Substitutions in a minibinder against fructosamine kinase FrlD

The binder covered a patch of fructosamine kinase FrlD, from Enterobacterales, made of an exposed beta strand, the hydrophobic face beside it and a rim of loops and helices. The 77-residue minibinder laid its first strand along the target's, while the following loop and two helices met the surrounding surface. All structures and outcomes here were computed predictions, not measurements.

Target sequence: MKTLITLGDNCVDVYPALNKAFSGGNAVNVAVYCTRYHLRPAYIGWVGDDEYGRQLRREMAAQGIDISHVHTKPGVTAQTFVTLRGNDRVLGQYIEGVMADFVAHRSGR

Starting binder: GPPKDPDKHVEIIIDFVDRLNKSKKERRKIRVKLAKRILKELRKQGLKPSVDDEMSIIWVPSKYTKEVAKIFDKIKQ

This is the structural model for those sequences.
């Protein structure tokens, strides 16, 4: 059985027009995809100590992702604001939140 | 390069795609730095990793799965 670990970005995708936010991030999305093939991937990353961080943890765990290596840090969870243009998503503002420190810590120090 | 039998390996996917704050070149540098740090530790422990040309996927023989997990606990602290 193949064991999968993903490491990288997480965020919530915030849709102001819908007043909703959804779990996202490329490394998280790869992990979610793999659960559909009866794998139990692990995701490694940082989330904020806010409601979005709690949402990301909760939703990843509910999908069967091993989050024992996800750490909660003081600050806000990464957020991407999404505008809908017809049927298309347009990515707007990005707030790095605690992911800014994850990037600096992992890449420079 | 990829192992001949990837299903007998732990697959570590490093996917750090910044939304809007970093260029493609900057994102690649971050990925490569992270991959190099992970590879250095895996090699130090004799876990026989391999890596793709883009430094985006690392494979480790499945018999070392517990050792790989412990490495990620260390790196995060």
């Amino acid at each position: 059985m193949k064991t999968l670990i993903t490491l990288g970005d997480n965020c919530v995708d915030v849709y102001p027009a819908l007043n909703k936010a959804f779990s996202g991030g490329n490394a998280v999305n790869v992990a979610v995809y793999c659960t559909r093939y009866h794998l139990r991937p692990a995701y490694i990353g940082w989330v904020g100590d806010d409601e979005y961080g709690r949402q990301l943890r909760r939703e990843m765990a509910a999908q069967g992702i091993d989050i024992s290596h996800v750490h909660t840090k003081p600050g806000v969870t990464a957020q991407t604001f999404v505008t809908l243009r017809g049927n298309d998503r347009v990515l707007g503002q990005y707030i790095e939140g605690v992911m800014a420190d994850f990037v600096a810590h992992r890449s420079g120090r | 390069g990829p192992p001949k039998d990837p299903d007998k390996h732990v697959e570590i996917i490093i996917d750090f795609v910044d939304r809007l704050n970093k260029s493609k070149k900057e994102r690649r540098k971050i990925r490569v730095k992270l991959a190099k740090r992970i590879l250095k530790e895996l090699r130090k422990q004799g876990l026989k990793p391999s890596v793709d040309d883009e430094m985006s996927i690392i494979w480790v023989p499945s018999k070392y799965t517990k050792e790989v997990a412990k490495i990620f606990d260390k790196i995060k602290q």

Each mutant was made from, and compared with, the working design, meaning the best binder up to that point. Substitutions always refer to the binder.

1. I75L altered a helix 2 residue that had no lasting contact with the target. It left the design a roughly equal binder in the prediction and was not kept. L75 rested against target R106 and made a backbone hydrogen bond to it, but this contact at the rim apparently added little.

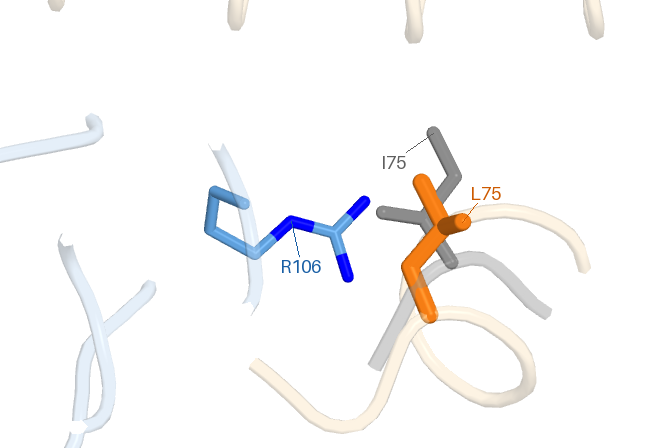
I75L near target R106, with the old side chain gray, the new one orange and the target blue. Dashes in these pictures mark polar contacts in a single prediction; the discussion ignores those that don't recur across predictions.

2. N21I made a polar loop residue hydrophobic, at a position with no regular target partner. The takeaway was that predicted binding deteriorated, so N21 stayed. The mutant could not be placed reliably on the target, and contacts did not explain the loss. Perhaps the loop needed a backbone shape that suits asparagine better than branched isoleucine.

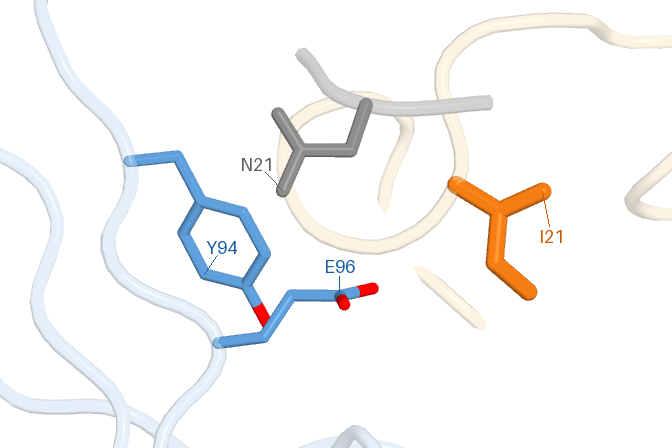
N21I laid onto the earlier design's pose, near target Y94 and E96.

3. E11N, F16D and L34Y came together. Strand residue E11 had paired with target T3 and I5 and formed a salt bridge to K2; loop residue F16 had covered target G8, D9, F102 and V103; L34 in helix 1 had touched target L7. Against the working design, the mutant ranked lower for predicted binding and was dropped. No dependable pose emerged. Losing the salt bridge, burying a charge or crowding target L7 could each have contributed.

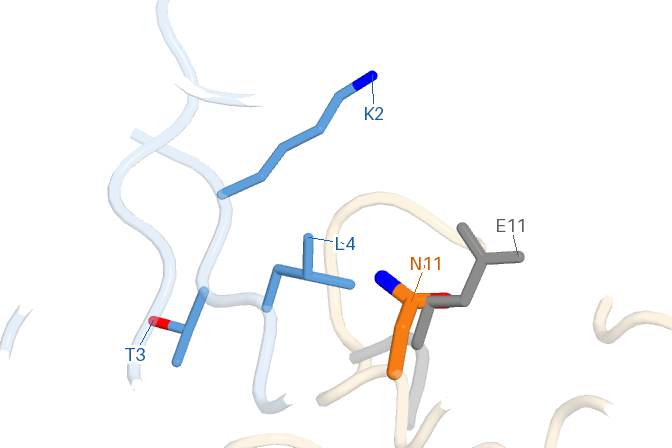
E11N beside target K2, T3 and L4.

4. D7T, D15L and F16N changed a loop residue grazing target M1 and K2, a strand residue backbone-bonded to target L7, and the ring covering target F102 and V103. Modelled binding was on par with the working design, which stayed. L15 kept the backbone bond and reached target N26, A27 and V30, whereas N16 only brushed the surface. New packing may have offset the missing ring.

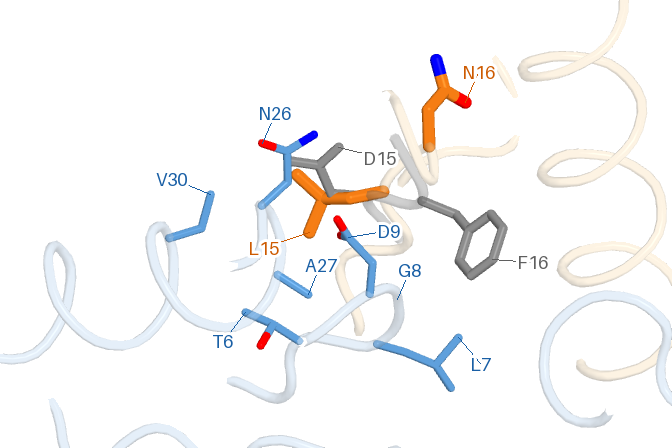
D15L and F16N with target L7, G8, D9, N26, A27 and V30.

5. H9Y, I13K and R19K were combined. In the strand, H9 had skimmed target K2 and T3, and I13 had leaned on target L4 while pairing with I5 and L7. Loop residue R19 had touched target Y94 and formed a salt bridge with target D13. The mutant was predicted to lose affinity and was discarded. Without a trustworthy pose, the cause remained unclear.

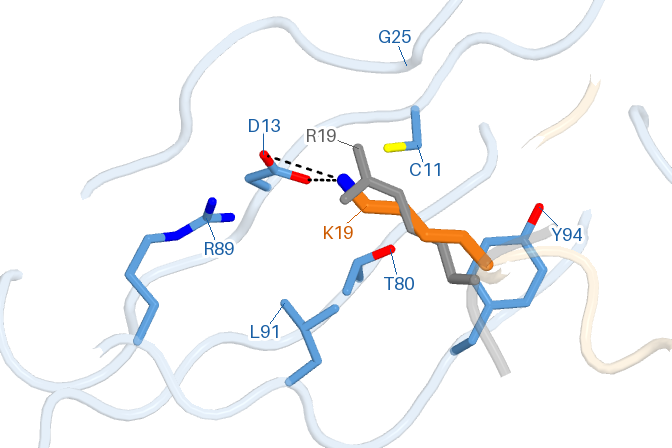
R19K among target C11, D13, R89 and Y94.

6. K33Y replaced a helix 1 lysine that scarcely reached target S107. It left predicted binding about as strong as before, and K33 was retained. The tyrosine lay against target R106, again suggesting that extra packing there was worth little.

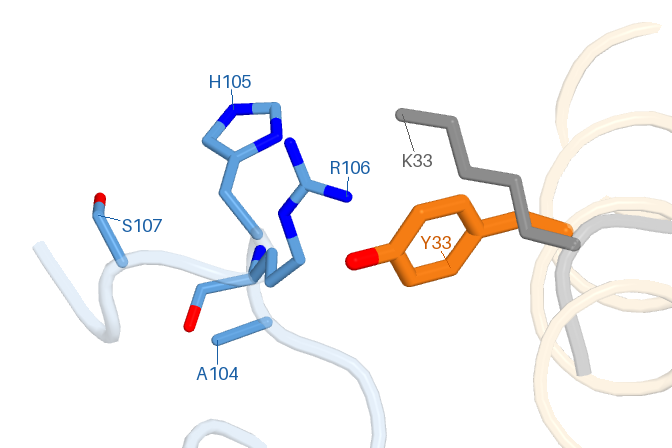
K33Y beside target A104, H105, R106 and S107.

7. D73L replaced the helix 2 aspartate that hydrogen-bonded to target H69. Here computed binding deteriorated, and the substitution was rejected. The mutant's placement was uncertain, but a leucine side chain cannot hydrogen-bond to histidine, which plausibly accounted for the loss.

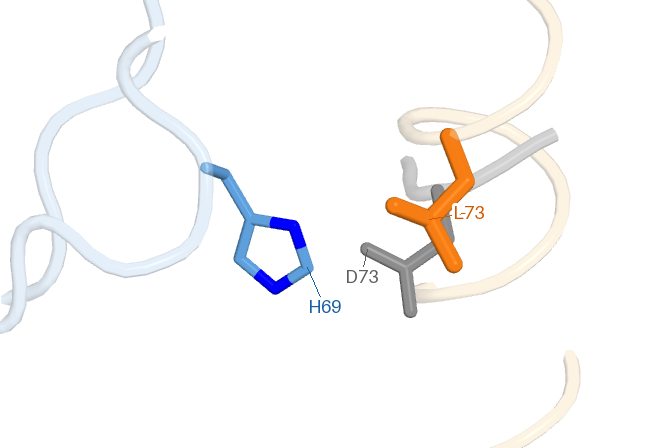
D73L next to target H69.

8. I38L reshaped a helix 1 side chain resting on target L7. Compared with the working design, it ranked about equally for predicted binding and was not adopted. L38 lost steady contact, while binder F72 and K76 gained contacts around target H69 and H71. Either these compensated or the original contact mattered little.

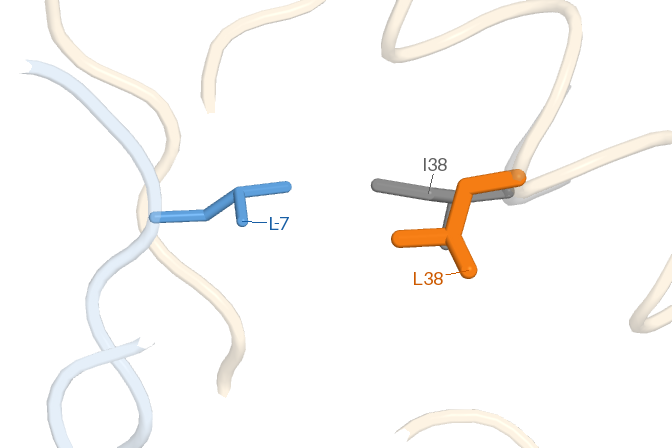
I38L next to target L7.

9. F72L shrank the helix 2 residue seated on target I5, L7 and I44. The modelled binder was likely tighter, and it became the working design. Leucine touched the same three residues. Binder I12 lost target I5, but D15 extended the backbone pairing to target D9, and D73 and K76 gained hydrogen bonds to target H71 and W46, respectively. The smaller side chain probably let helix and strand settle more comfortably.

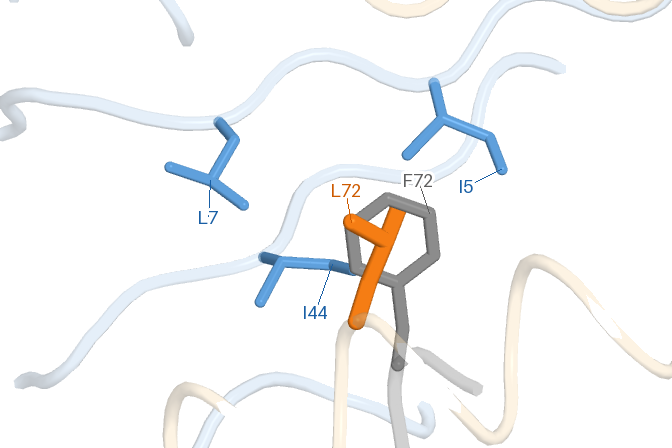
F72L against target I5, L7 and I44.

10. I13R and A69F changed the strand residue lying on target L4 and a helix 2 alanine that hardly reached target H69. The mutant was predicted to gain affinity, and both substitutions were carried forward. R13 preserved the old packing and backbone bonds, while F69 spread over target T3, I5, A42 and H69. Filling this largely hydrophobic patch was a plausible reason, although neither substitution was tested alone.

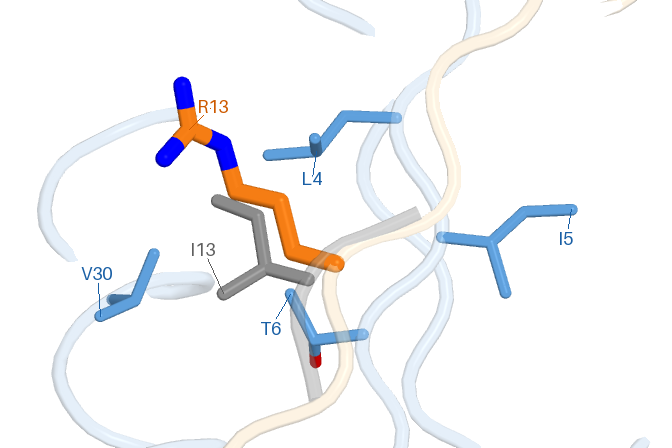
I13R with target L4, I5, T6 and V30.

11. V17R and R37Q altered a loop valine that by now only grazed target D9 and N26, and a helix 1 arginine that bonded to the backbone of target H105 and touched R106 and S107. They left an about equally good binder in the model and were not kept. R17 lay against target N26 while Q37 nearly lost contact, so gains and losses may have cancelled.

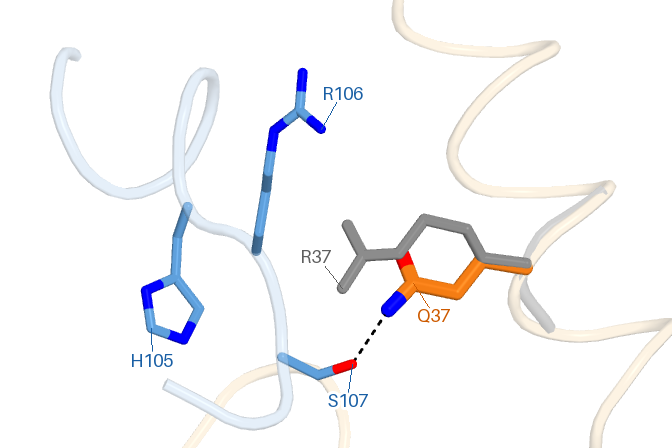
R37Q near target H105, R106 and S107.

12. I14K, D15A and R37P came next. Strand residue I14 had lightly touched target L7, D15 had paired with target L7 and D9 and hydrogen-bonded to N26, and R37 had held target H105 through S107. Predicted binding deteriorated sharply, and the mutant was dropped. It had no reliable pose. Proline may have disrupted helix 1, lysine may have put a charge near hydrophobic surface, and alanine offered no side-chain hydrogen bond.

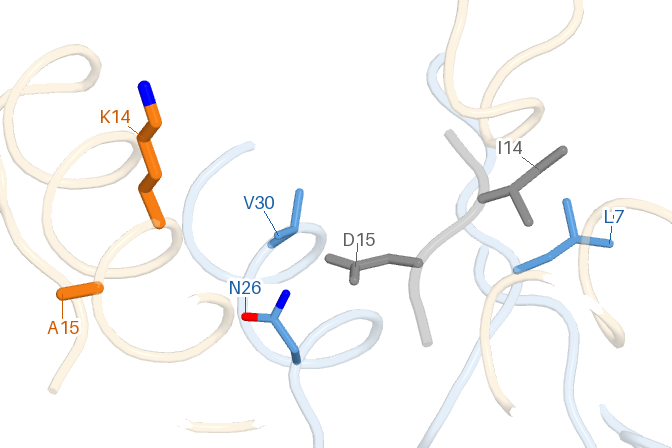
D15A and I14K laid onto the earlier design's pose, near target L7, N26 and V30.

13. R13N, R19P and L72F replaced the arginine on target L4, the arginine contacting target C11, D13 and Y94, and the leucine on target I5, L7 and I44. Benchmarked against the working design, the mutant ranked far lower for predicted binding and was rejected. N13 kept the strand pairing, but P19 touched only target T80, and F72 missed target I5. Undoing the substitution of mutant 9 probably hurt, and the lost loop contacts may have compounded it.

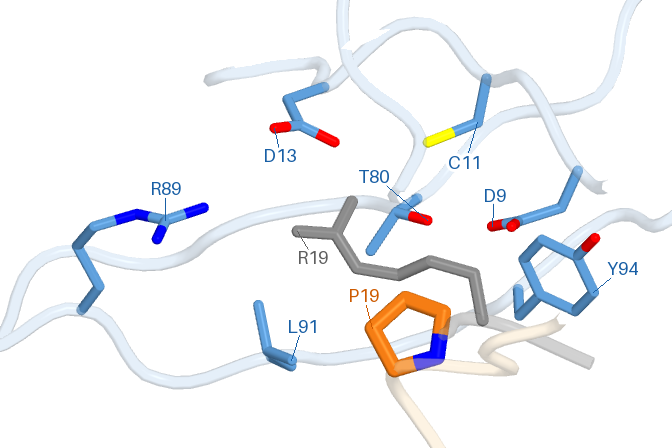
R19P among target C11, D13, T80 and Y94.

14. P6W and F16L changed a loop proline just reaching target K2 and the ring on target G8, F102 and V103. The modelled binder was likely looser, so neither was kept. W6 lay against target K2, but L16 only skimmed target D9 and V103. Lost aromatic packing was a likely cause, here without the possible compensation seen in mutant 4.

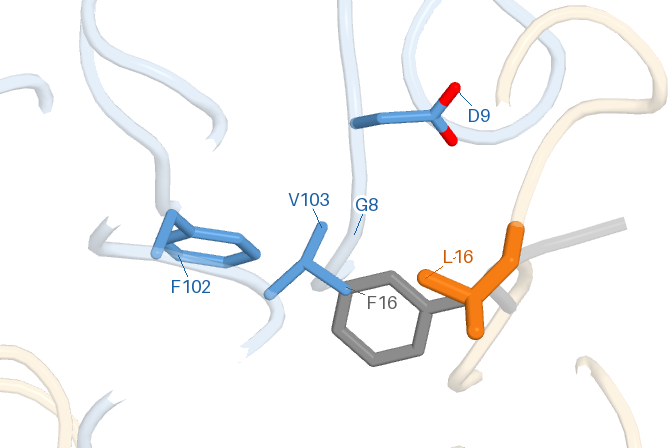
F16L with target G8, D9, F102 and V103.

15. V17S, R19M and K76V were combined. V17 had grazed target D9 and N26, R19 had held its salt bridge to target D13, and K76 in helix 2 had hydrogen-bonded to target W46, F102 and H105. Computed affinity rose, and this became the working design. S17 remained peripheral. M19 gave up the salt bridge and nestled among target D9, Y94, M99 and V103, while V76 met target I44, H71 and F102. Nonpolar side chains seemingly suited these patches, although the credit could not be divided.

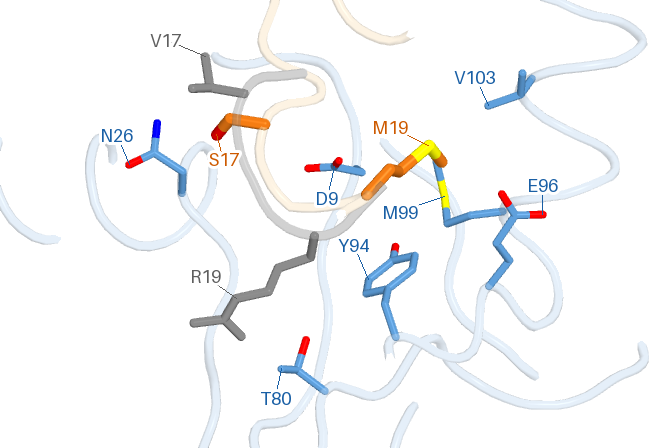
R19M and V17S with target D9, N26, Y94, M99 and V103.

16. I14M, D73L and Q77H changed residues that had, respectively, brushed target L7, hydrogen-bonded to target H69 and made a backbone bond to target R106. They left a weaker predicted binder and were discarded. M14 reached target L7 and H77 kept the backbone bond. L73 touched target I44 and H69 without the hydrogen bond, consistent with the explanation offered for mutant 7.

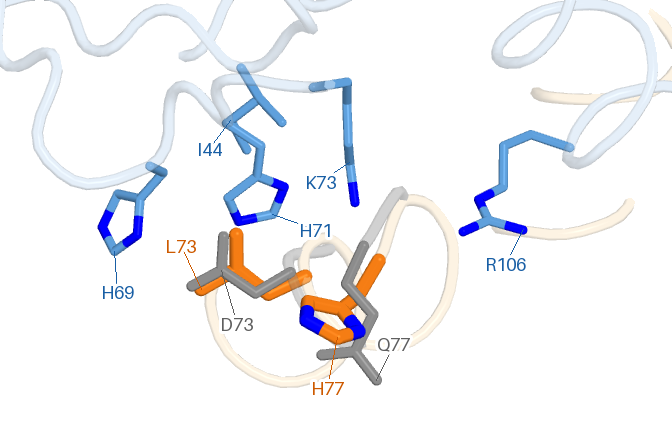
Q77H and D73L with target I44, H69, H71 and R106.

17. R13L, I30L and R37K altered the strand arginine on target L4 and two helix 1 residues, one on target V103 and one now bonded to the backbone of target R106. The mutant ranked below the working design for predicted binding and was not kept. L13 shifted to target T6 and V30, L30 added target S107, and K37 lost the hydrogen bond. Since R37Q had been tolerated in mutant 11, that loss alone was an uncertain explanation.

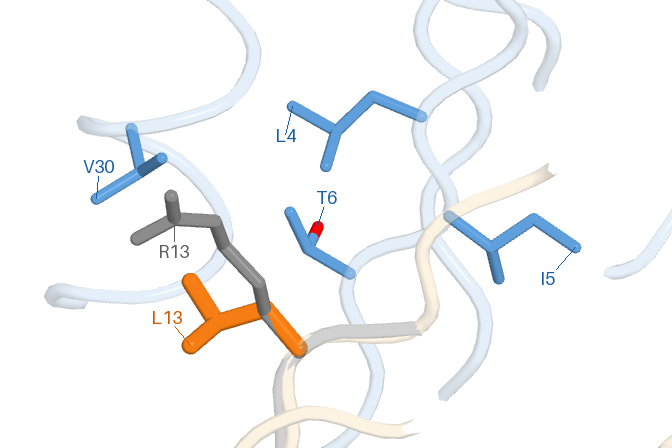
R13L with target L4, I5, T6 and V30.

The best design overall was mutant 15, carrying I13R, V17S, R19M, A69F, L72 from F72L, and K76V. Its predicted binding ranked far above the start, and its interface was modelled with confidence.

Final binder: GPPKDPDKHVEIRIDFSDMLNKSKKERRKIRVKLAKRILKELRKQGLKPSVDDEMSIIWVPSKYTKEVFKILDKIVQ

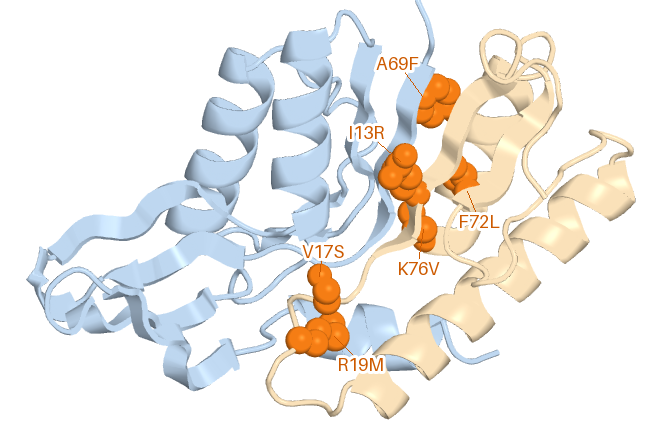
The final complex, with the target pale blue, the binder pale orange and side chains differing from the start as orange spheres.

For this target, the predictions favored a binder strand paired through positions 11, 13 and 15 with the target backbone from T3 to D9, flanked by well-fitted hydrophobic side chains. On helix 2, that meant leucine over phenylalanine at 72, accompanied by an aromatic at 69 and valine at 76, covering target I5, L7 and I44. In the loop, it meant phenylalanine at 16 and methionine at 19 around target V103. Among polar residues, the predictions favored keeping aspartate at 73 for target H69 and asparagine at 21, and they accommodated arginine at 13. Of these preferences, only those at 21, 72 and 73 rested on single substitutions. The predictions argued against leucine at 73 and isoleucine at 21 and, less certainly, against charge at 14 or 16 and proline at 19 or 37.